# Side-chain swaps in an antibody against a Parabasalia Sm protein

The target, an Sm protein from Parabasalia (possibly one domain of it): MSEKPMPQDYIRLSMEKRVKVKVQEGQELEGVLHAYDEHYNIILGDVLESIMGLDKNGKFIPVRQNQIDMLFVRGDRIVSIATI

The starting antibody Fv, with VH and VL each numbered sequentially: VH: QVQLVQSGAEVKKPGASVKLSCKASGYTFTFNFIHWVRQAPGQSLEWLGWIILKSGVTQYSQKFQDRVTITRDTSARTSYMELSSLRSGDTAVYFCARPLGLSQLGGLAYWGKGTLVTVSS VL: DIQMTQSPDSLAVSLGERATINCKSSQSLFSLLQGQDGLAWYQQKPGQPPKVLIYWASTRESGVPDRFSASGSGTDFTLTISSLQAADVAVYYCHQGIYMRPTFGQGTKVEIK

Structure prediction before any mutation:
Amino acid sequence: MSEKPMPQDYIRLSMEKRVKVKVQEGQELEGVLHAYDEHYNIILGDVLESIMGLDKNGKFIPVRQNQIDMLFVRGDRIVSIATI
Amino acid sequence: QVQLVQSGAEVKKPGASVKLSCKASGYTFTFNFIHWVRQAPGQSLEWLGWIILKSGVTQYSQKFQDRVTITRDTSARTSYMELSSLRSGDTAVYFCARPLGLSQLGGLAYWGKGTLVTVSS
Amino acid sequence: DIQMTQSPDSLAVSLGERATINCKSSQSLFSLLQGQDGLAWYQQKPGQPPKVLIYWASTRESGVPDRFSASGSGTDFTLTISSLQAADVAVYYCHQGIYMRPTFGQGTKVEIK
Repeated sequence: MSEKPMPQDYIRLSMEKRVKVKVQEGQELEGVLHAYDEHYNIILGDVLESIMGLDKNGKFIPVRQNQIDMLFVRGDRIVSIATI
Repeated sequence: QVQLVQSGAEVKKPGASVKLSCKASGYTFTFNFIHWVRQAPGQSLEWLGWIILKSGVTQYSQKFQDRVTITRDTSARTSYMELSSLRSGDTAVYFCARPLGLSQLGGLAYWGKGTLVTVSS
Repeated sequence: DIQMTQSPDSLAVSLGERATINCKSSQSLFSLLQGQDGLAWYQQKPGQPPKVLIYWASTRESGVPDRFSASGSGTDFTLTISSLQAADVAVYYCHQGIYMRPTFGQGTKVEIK
């Protein structure tokens, strides 16, 4: 099964809610969805950016985290969006 | 055709406030960033803030954050900018502007004609 | 905030000659998540609002003549008018950061020599 961006209805209903966004290259973003377009370009606010890696047991965990006030994310970088 | 229609010129005394409007019209959209930008006579462009029209989320210039308030009326597709504690240095043309869309966030494609605010004793 | 510095402040160029305007940012404008530099160029004629010429550092807006081009990345950007026409007499601005705290350069006045 491939991970895809949410259908337009899910994204519209996720406006102003916290979402988890998986992006290419193993990063995860958690923030409030403030805007989107038909290409799934998005604006997130109050963003927690997590750089993911593996622990000694092979579990996928955040290895570095950054707080970002506002972040534009290009739609072609997005693997999935899920409300929290 | 996207248009930004701005309110008319204002003359104010120092210490007063002014509230300007910017109505967006046109065929589209999936989001609306409205920026407010001013230009004093013979001077460069100076950003005041932006609002996402649909959500009401704002960000302000650090220089103006204590005096500027940007709001909207979603049903009227209108943004308002209020500047308080006016001084003569606030005499300027005040523009509203927006990008074409999220994929064009590198530039402001649509501009209103501007509203002249004159602050004089 | 990111400071934007243009050079020169004014420029006089003969008709048909090349005009070159530089813009330097105090910080890199490239974003990996955007894949592009967040830099725009505007033309402003007296009594008119600015008109966008270039966005994402090098993308020409629809309807802008081919004689306008732009290049650069990171902190150093250039707008070029390959063959100046009378209609190109204006003030030109660079601009960054449309979704954050945007800032403009101080402007470059272009005149006919």

All structures and binding effects here came from computer prediction rather than laboratory measurement.

Step 1. Given VH Ser55 to Ala and VH Leu102 to Gly, the binder was predicted to bind worse than the starting design, which remained the incumbent. Ser55, in CDR-H2, had grazed target Glu16 and His34, while Leu102, in CDR-H3, had rested against target Ala35, Tyr36, Asp37, Asn41 and Ile43. The variant could not be placed reliably. Glycine has no side chain to cover that patch, a plausible cost, though either swap could have been responsible.

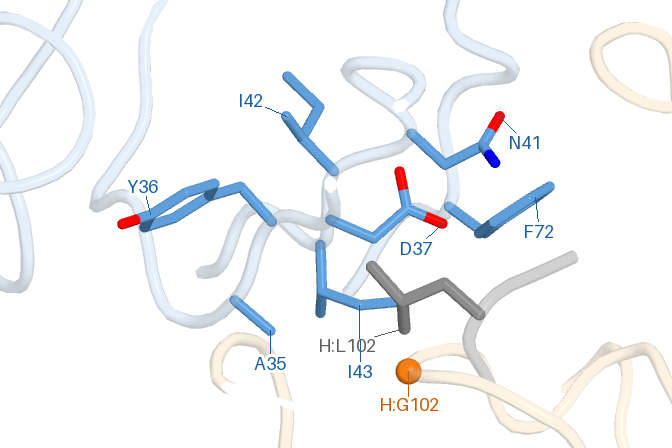
VH Leu102 to Gly overlaid on the incumbent's pose near target Tyr36, Asp37 and Ile43, with the old side chain gray, the new one orange and target residues blue. In every panel, a dashed line is a polar contact in that particular model; a bond that most other predictions lack is treated as absent in the text.

Step 2. With VH Leu102 to Met and VL Gln34 to Asn, interaction was predicted to be disfavoured. Gln34, in CDR-L1, had lain against target Phe72, and no dependable pose emerged afterward. Methionine is more flexible than leucine and asparagine is shorter than glutamine, so either might have loosened the fit.

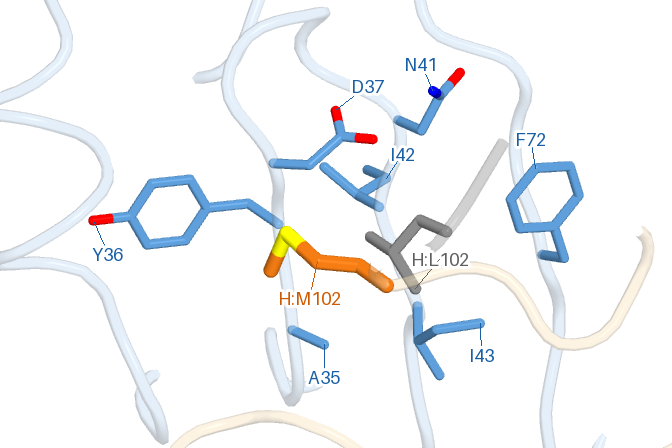
VH Leu102 to Met overlaid on the incumbent's pose near target Tyr36, Asn41 and Ile43.

Step 3. VH Phe31 to Gln with VL Leu32 to Ile was a predicted setback. Phe31, in CDR-H1, had covered target Ala35, and Leu32 had brushed target Arg77. The new arrangement was uncertain, but a polar amide may have been a poor partner for alanine's methyl group.

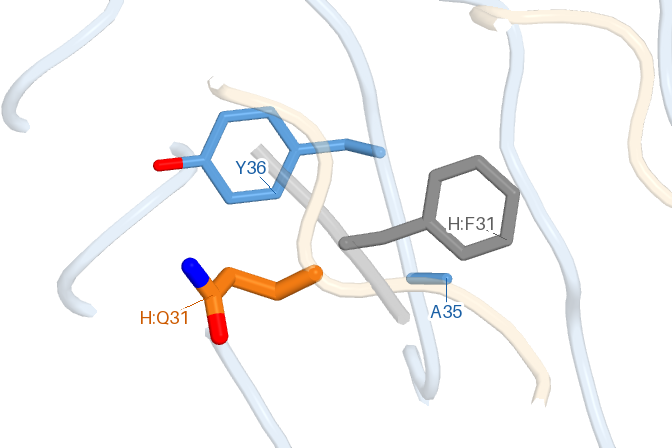
VH Phe31 to Gln overlaid on the incumbent's pose near target Ala35 and Tyr36.

Step 4. Carrying VH Val57 to Asn and VL Gln36 to Glu, the binder was expected to bind less well. Val57 had leaned on target His34, and Gln36 had only skimmed target Arg74. Losing a nonpolar contact with the histidine ring might have mattered, but the model settled on no pose that could confirm it.

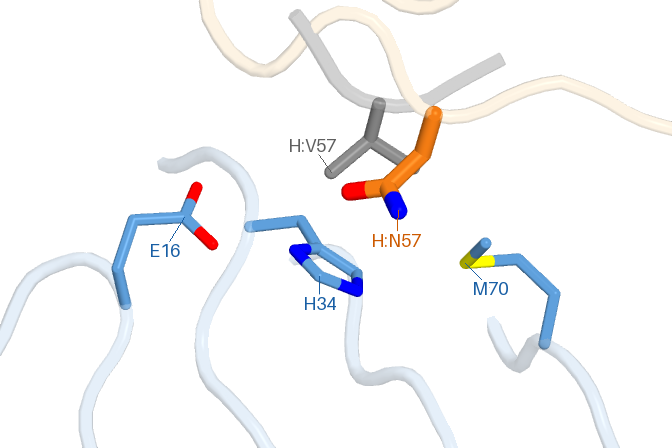
VH Val57 to Asn near target Glu16, His34 and Met70.

Step 5. Under VH Leu105 to Ile alone, modelled interaction was disfavoured. Leu105 had sat against target Phe72 at the CDR-H3 side of the interface. Isoleucine is similarly greasy but branches nearer the backbone, and in this background it left the complex ill-defined. The contacts did not explain why.

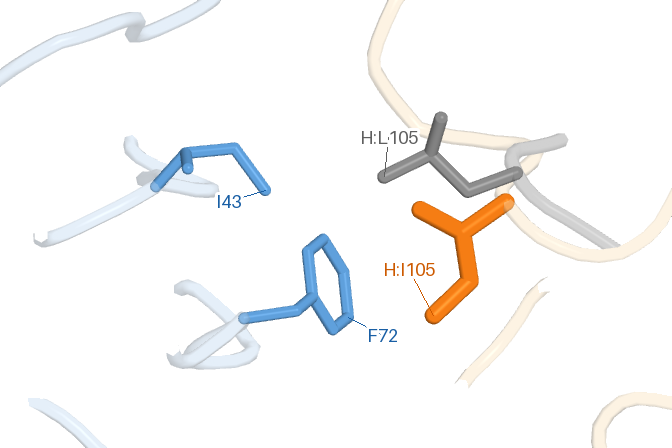
VH Leu105 to Ile overlaid on the incumbent's pose near target Ile43 and Phe72.

Step 6. VH Leu102 to Phe was a computed setback. Leucine's broad contact around target Tyr36 and Ile43 gave way to an unreliable pose. As the only swap, it suggested that being hydrophobic was not enough here, and that size and shape mattered too.

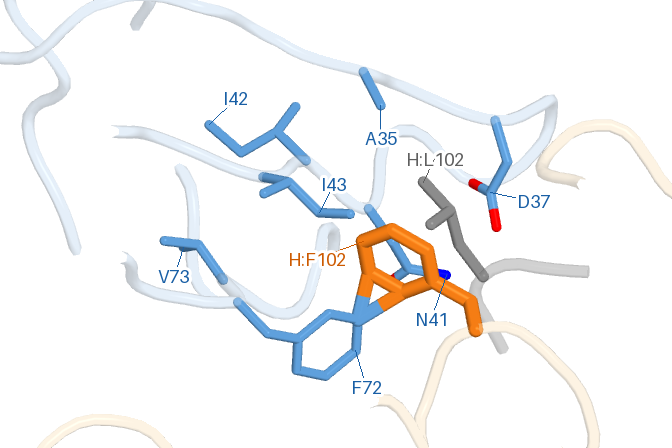
VH Leu102 to Phe near target Asp37, Asn41, Ile43 and Phe72.

Step 7. With VH Ile52 to Val and VH Leu102 to Val, the binder was predicted to hold the target less well. Ile52 had touched target His34. Each swap removed a carbon, perhaps leaving gaps there and at the Tyr36 patch, though the variant's placement was too doubtful to tell.

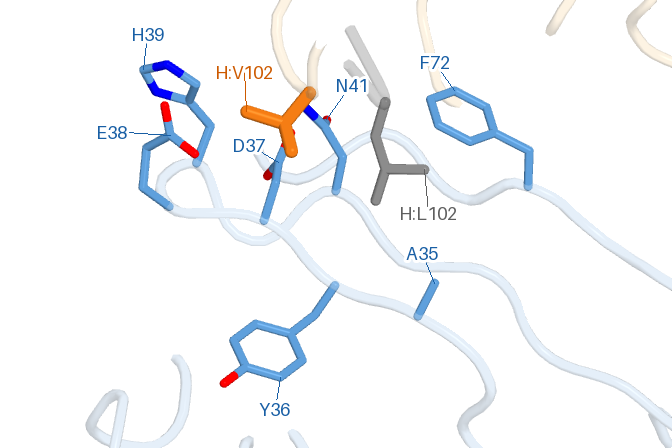
VH Leu102 to Val overlaid on the incumbent's pose near target Tyr36, Asp37 and Asn41.

Step 8. Under VH Phe31 to Pro and VH Ser103 to Gly, predicted interaction suffered. Phe31 had met target Ala35, while Ser103 had been just within reach of target Asp37 and Asn41. No clear pose remained. Proline restricts a backbone and glycine frees it, so either loop might have changed shape.

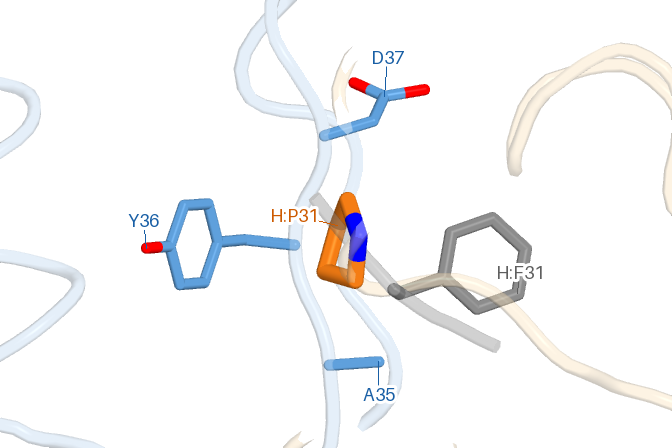
VH Phe31 to Pro near target Ala35, Tyr36 and Asp37.

Step 9. VH Phe33 to Gln was a setback in the model. Phe33 had made only slight contact with target Ile43, yet the variant lacked a trustworthy pose. The ring may have supported neighbouring loops or sheltered the isoleucine more than that contact implied.

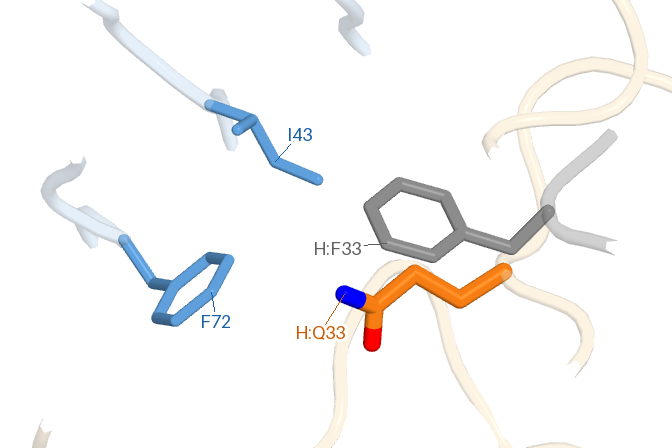
VH Phe33 to Gln near target Ile43 and Phe72.

Step 10. Given VL Leu33 to Ser, the binder was predicted to bind far better, and it became the incumbent. Leu33 had simply rested on target Leu71. Ser33 kept that contact, reached target Val73 and hydrogen-bonded to the backbone of target Phe72. Its own backbone bonded to target Gln27 and to the backbone of target Arg74. VH Leu102 also gained contact with Phe72. A small side chain with a hydroxyl apparently let CDR-L1 draw close enough to pair with the edge of the target's strand.

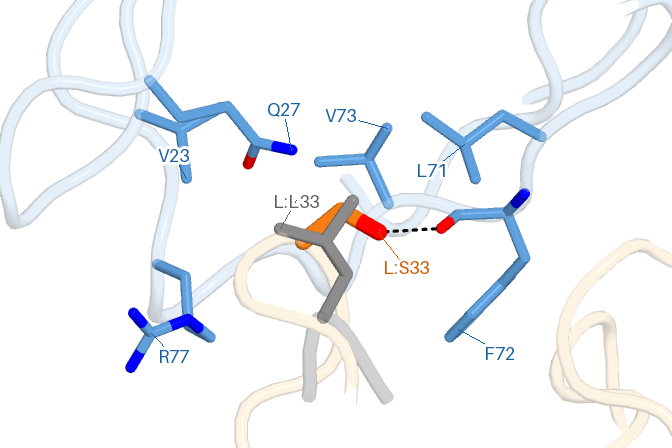
VL Leu33 to Ser near target Gln27, Leu71, Phe72 and Val73.

Step 11. With VH Val57 to Asp and VL Met100 to Arg, interaction was predicted to be strongly disfavoured. Val57 had met target His34, and Met100, in CDR-L3, had spread across target Met70, Leu71 and Phe72. The pose became uncertain. Both swaps put charges where nonpolar side chains had been, and burying a charge is usually costly.

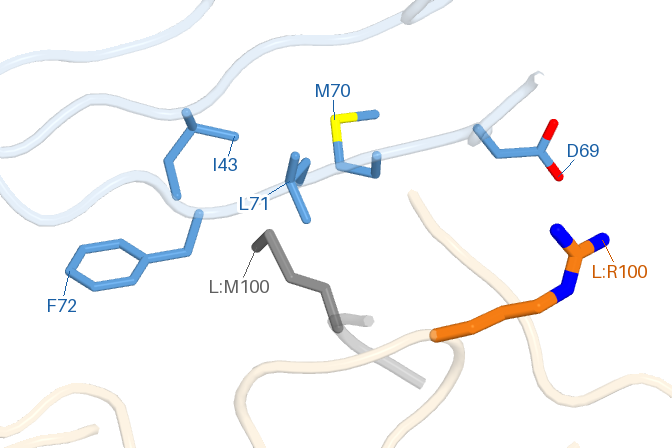
VL Met100 to Arg overlaid on the incumbent's pose near target Met70, Leu71 and Phe72.

Step 12. VH Leu102 to Phe with VL Ser33 to Arg was a large predicted setback. No reliable pose preserved serine's hydrogen bonds. Arginine was probably too bulky for that close approach, although the phenylalanine had already fared poorly alone.

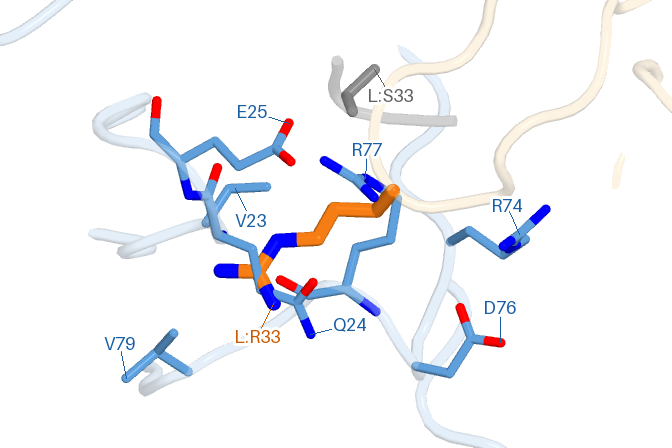
VL Ser33 to Arg overlaid on the incumbent's pose near target Val23, Arg74 and Arg77.

Step 13. Carrying VL Ser33 to Asp and VL Gly35 to Asn, the binder was expected to bind far worse. Gly35 had lightly touched target Arg77, and the altered loop had no well-supported placement. Aspartate cannot normally donate a hydrogen bond as serine does, and replacing glycine may have strained the loop.

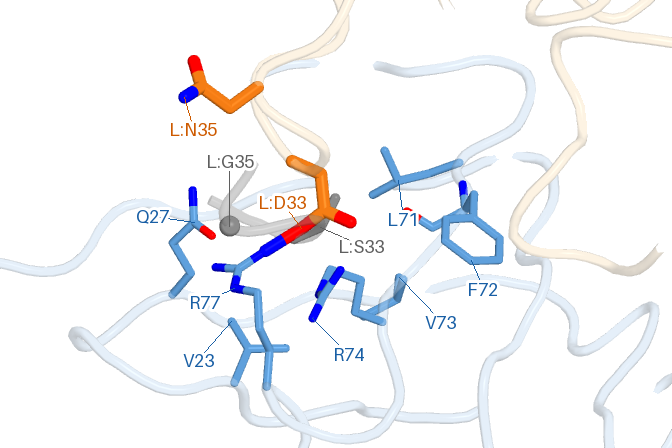
VL Ser33 to Asp and VL Gly35 to Asn near target Phe72, Arg74 and Arg77.

Step 14. Under VL Gln34 to Val and VL Gln36 to Glu, predicted interaction was favoured, giving a new incumbent. Val34 retained glutamine's contact with target Phe72 and its backbone hydrogen bond to target Arg74, and also nestled against that arginine. Glu36 turned a hydrogen bond with Arg74 into a salt bridge. Elsewhere, VH Phe31 gained contact with target Ala35 and Tyr36, and VL Trp56 met Phe72 as VH Leu102 left it. The pair seemed to suit both arginine's greasy stem and its charged tip, but neither swap was tested alone, and Glu36 had also been in the losing pair of step 4.

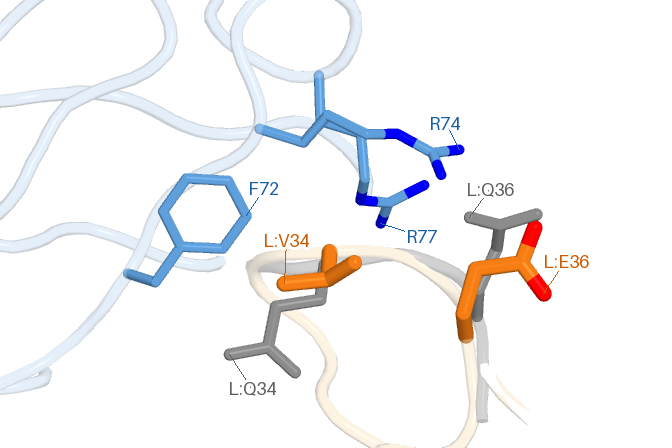
VL Gln34 to Val and VL Gln36 to Glu near target Phe72, Arg74 and Arg77.

Step 15. VL Ser33 to Gly with VL Met100 to Ile was a major computed setback. Met100 had by then lain against target Ile43 and Met70, and the variant's position was unresolved. Glycine lacks serine's hydroxyl and isoleucine lacks methionine's reach, so either loss could have contributed.

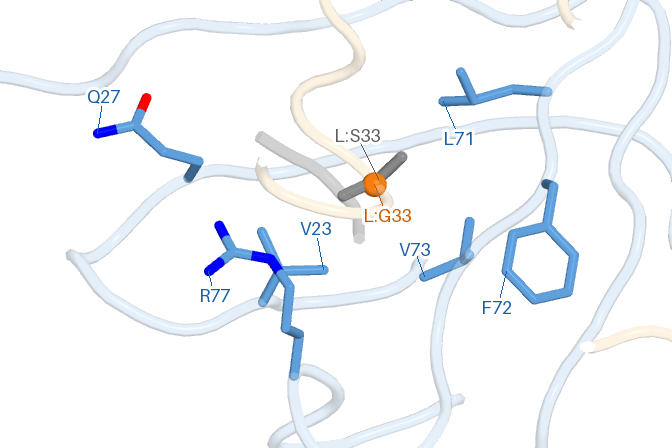
VL Ser33 to Gly near target Gln27, Leu71, Phe72 and Val73.

Step 16. Given VH Phe31 to Ile, the binder was predicted to bind about as well, and the incumbent stayed. The ring had covered target Met15, Ala35 and Tyr36, whereas isoleucine only grazed the latter two. Full coverage of this patch apparently mattered little in this background.

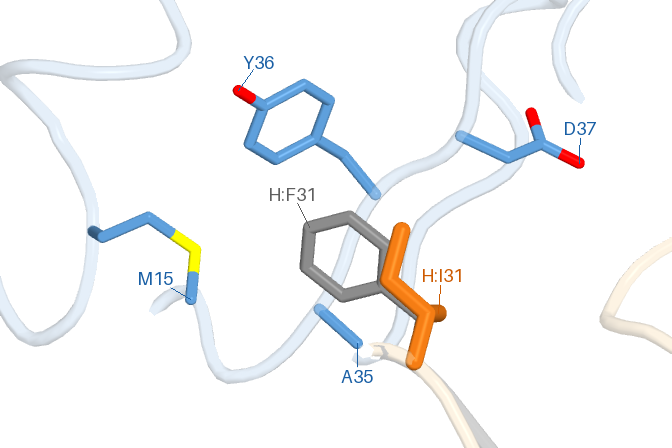
VH Phe31 to Ile near target Met15, Ala35 and Tyr36.

Step 17. With VH Ser55 to Asn and VH Leu105 to Ile, modelled interaction was favoured, and this variant took over as incumbent. Where serine had scarcely reached target Glu16, the longer Asn55 hydrogen-bonded to it and to the backbone of target His34. Ile105 kept leucine's contact with target Phe72, and VH Ser103 gained a hydrogen bond to target Asn41. Asparagine's bonds offered the likelier explanation, since Ile105 had lost ground in step 5, but the background had changed and the credit remained shared.

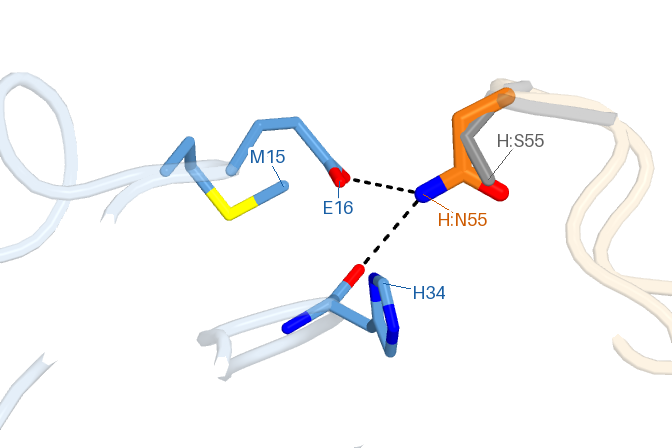
VH Ser55 to Asn near target Met15, Glu16 and His34.

Step 18. VH Phe29 to Ala with VH Phe31 to Tyr was predicted to be a wash and was not carried forward. Neither residue at position 29 made steady contact with the target. Tyr31 covered target Met15, Ala35 and Tyr36 just as phenylalanine had, with no evident role for its hydroxyl.

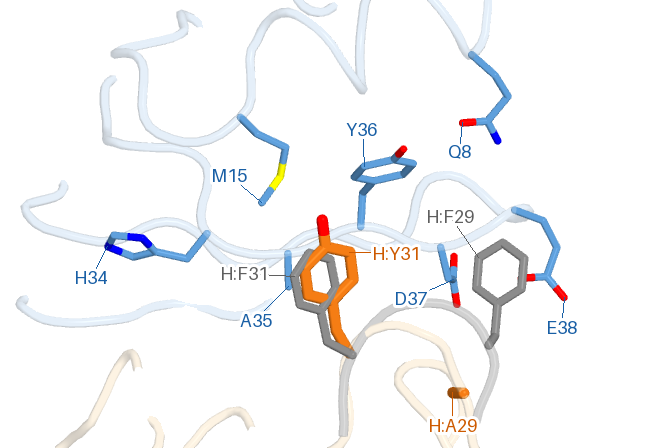
VH Phe31 to Tyr and VH Phe29 to Ala near target Met15, Ala35 and Tyr36.

The best design came from step 17 and was predicted to bind far better than the start, with a confidently modelled interface. It carried VL Ser33, Val34 and Glu36, plus VH Asn55 and Ile105.

Its sequence: VH: QVQLVQSGAEVKKPGASVKLSCKASGYTFTFNFIHWVRQAPGQSLEWLGWIILKNGVTQYSQKFQDRVTITRDTSARTSYMELSSLRSGDTAVYFCARPLGLSQIGGLAYWGKGTLVTVSS VL: DIQMTQSPDSLAVSLGERATINCKSSQSLFSLSVGEDGLAWYQQKPGQPPKVLIYWASTRESGVPDRFSASGSGTDFTLTISSLQAADVAVYYCHQGIYMRPTFGQGTKVEIK

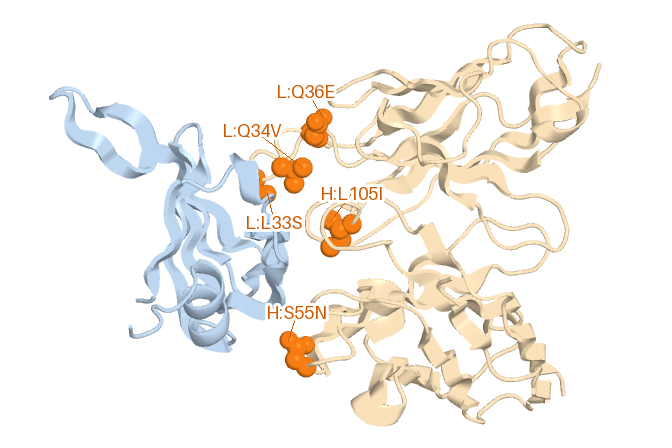
The whole final complex, with the target pale blue, the binder pale orange and side chains that differ from the start as orange spheres.

Above all, the predictions favoured a CDR-L1 lying close along target Leu71 to Arg74. That called for a small hydrogen-bonding serine at VL 33, supported by a nonpolar residue at VL 34 and an acid at VL 36 facing Arg74. Target Phe72 drew hydrophobic partners in VH Ile105, VL Val34 and VL Trp56. Nearby, VL Met100 covered target Ile43 and Met70, and VL Arg101 formed a salt bridge with target Asp69.

On the VH side, the models favoured leucine at 102, an aromatic ring at 33, a nonpolar residue at 57 against target His34, and an amide at 55 reaching target Glu16. VH 31 was more forgiving, accepting Phe, Ile or Tyr. The predictions argued against resizing VH Leu102, replacing VL Ser33, or putting polar or charged groups at VH 33, VH 57 or VL 100, though much of that evidence came from paired swaps.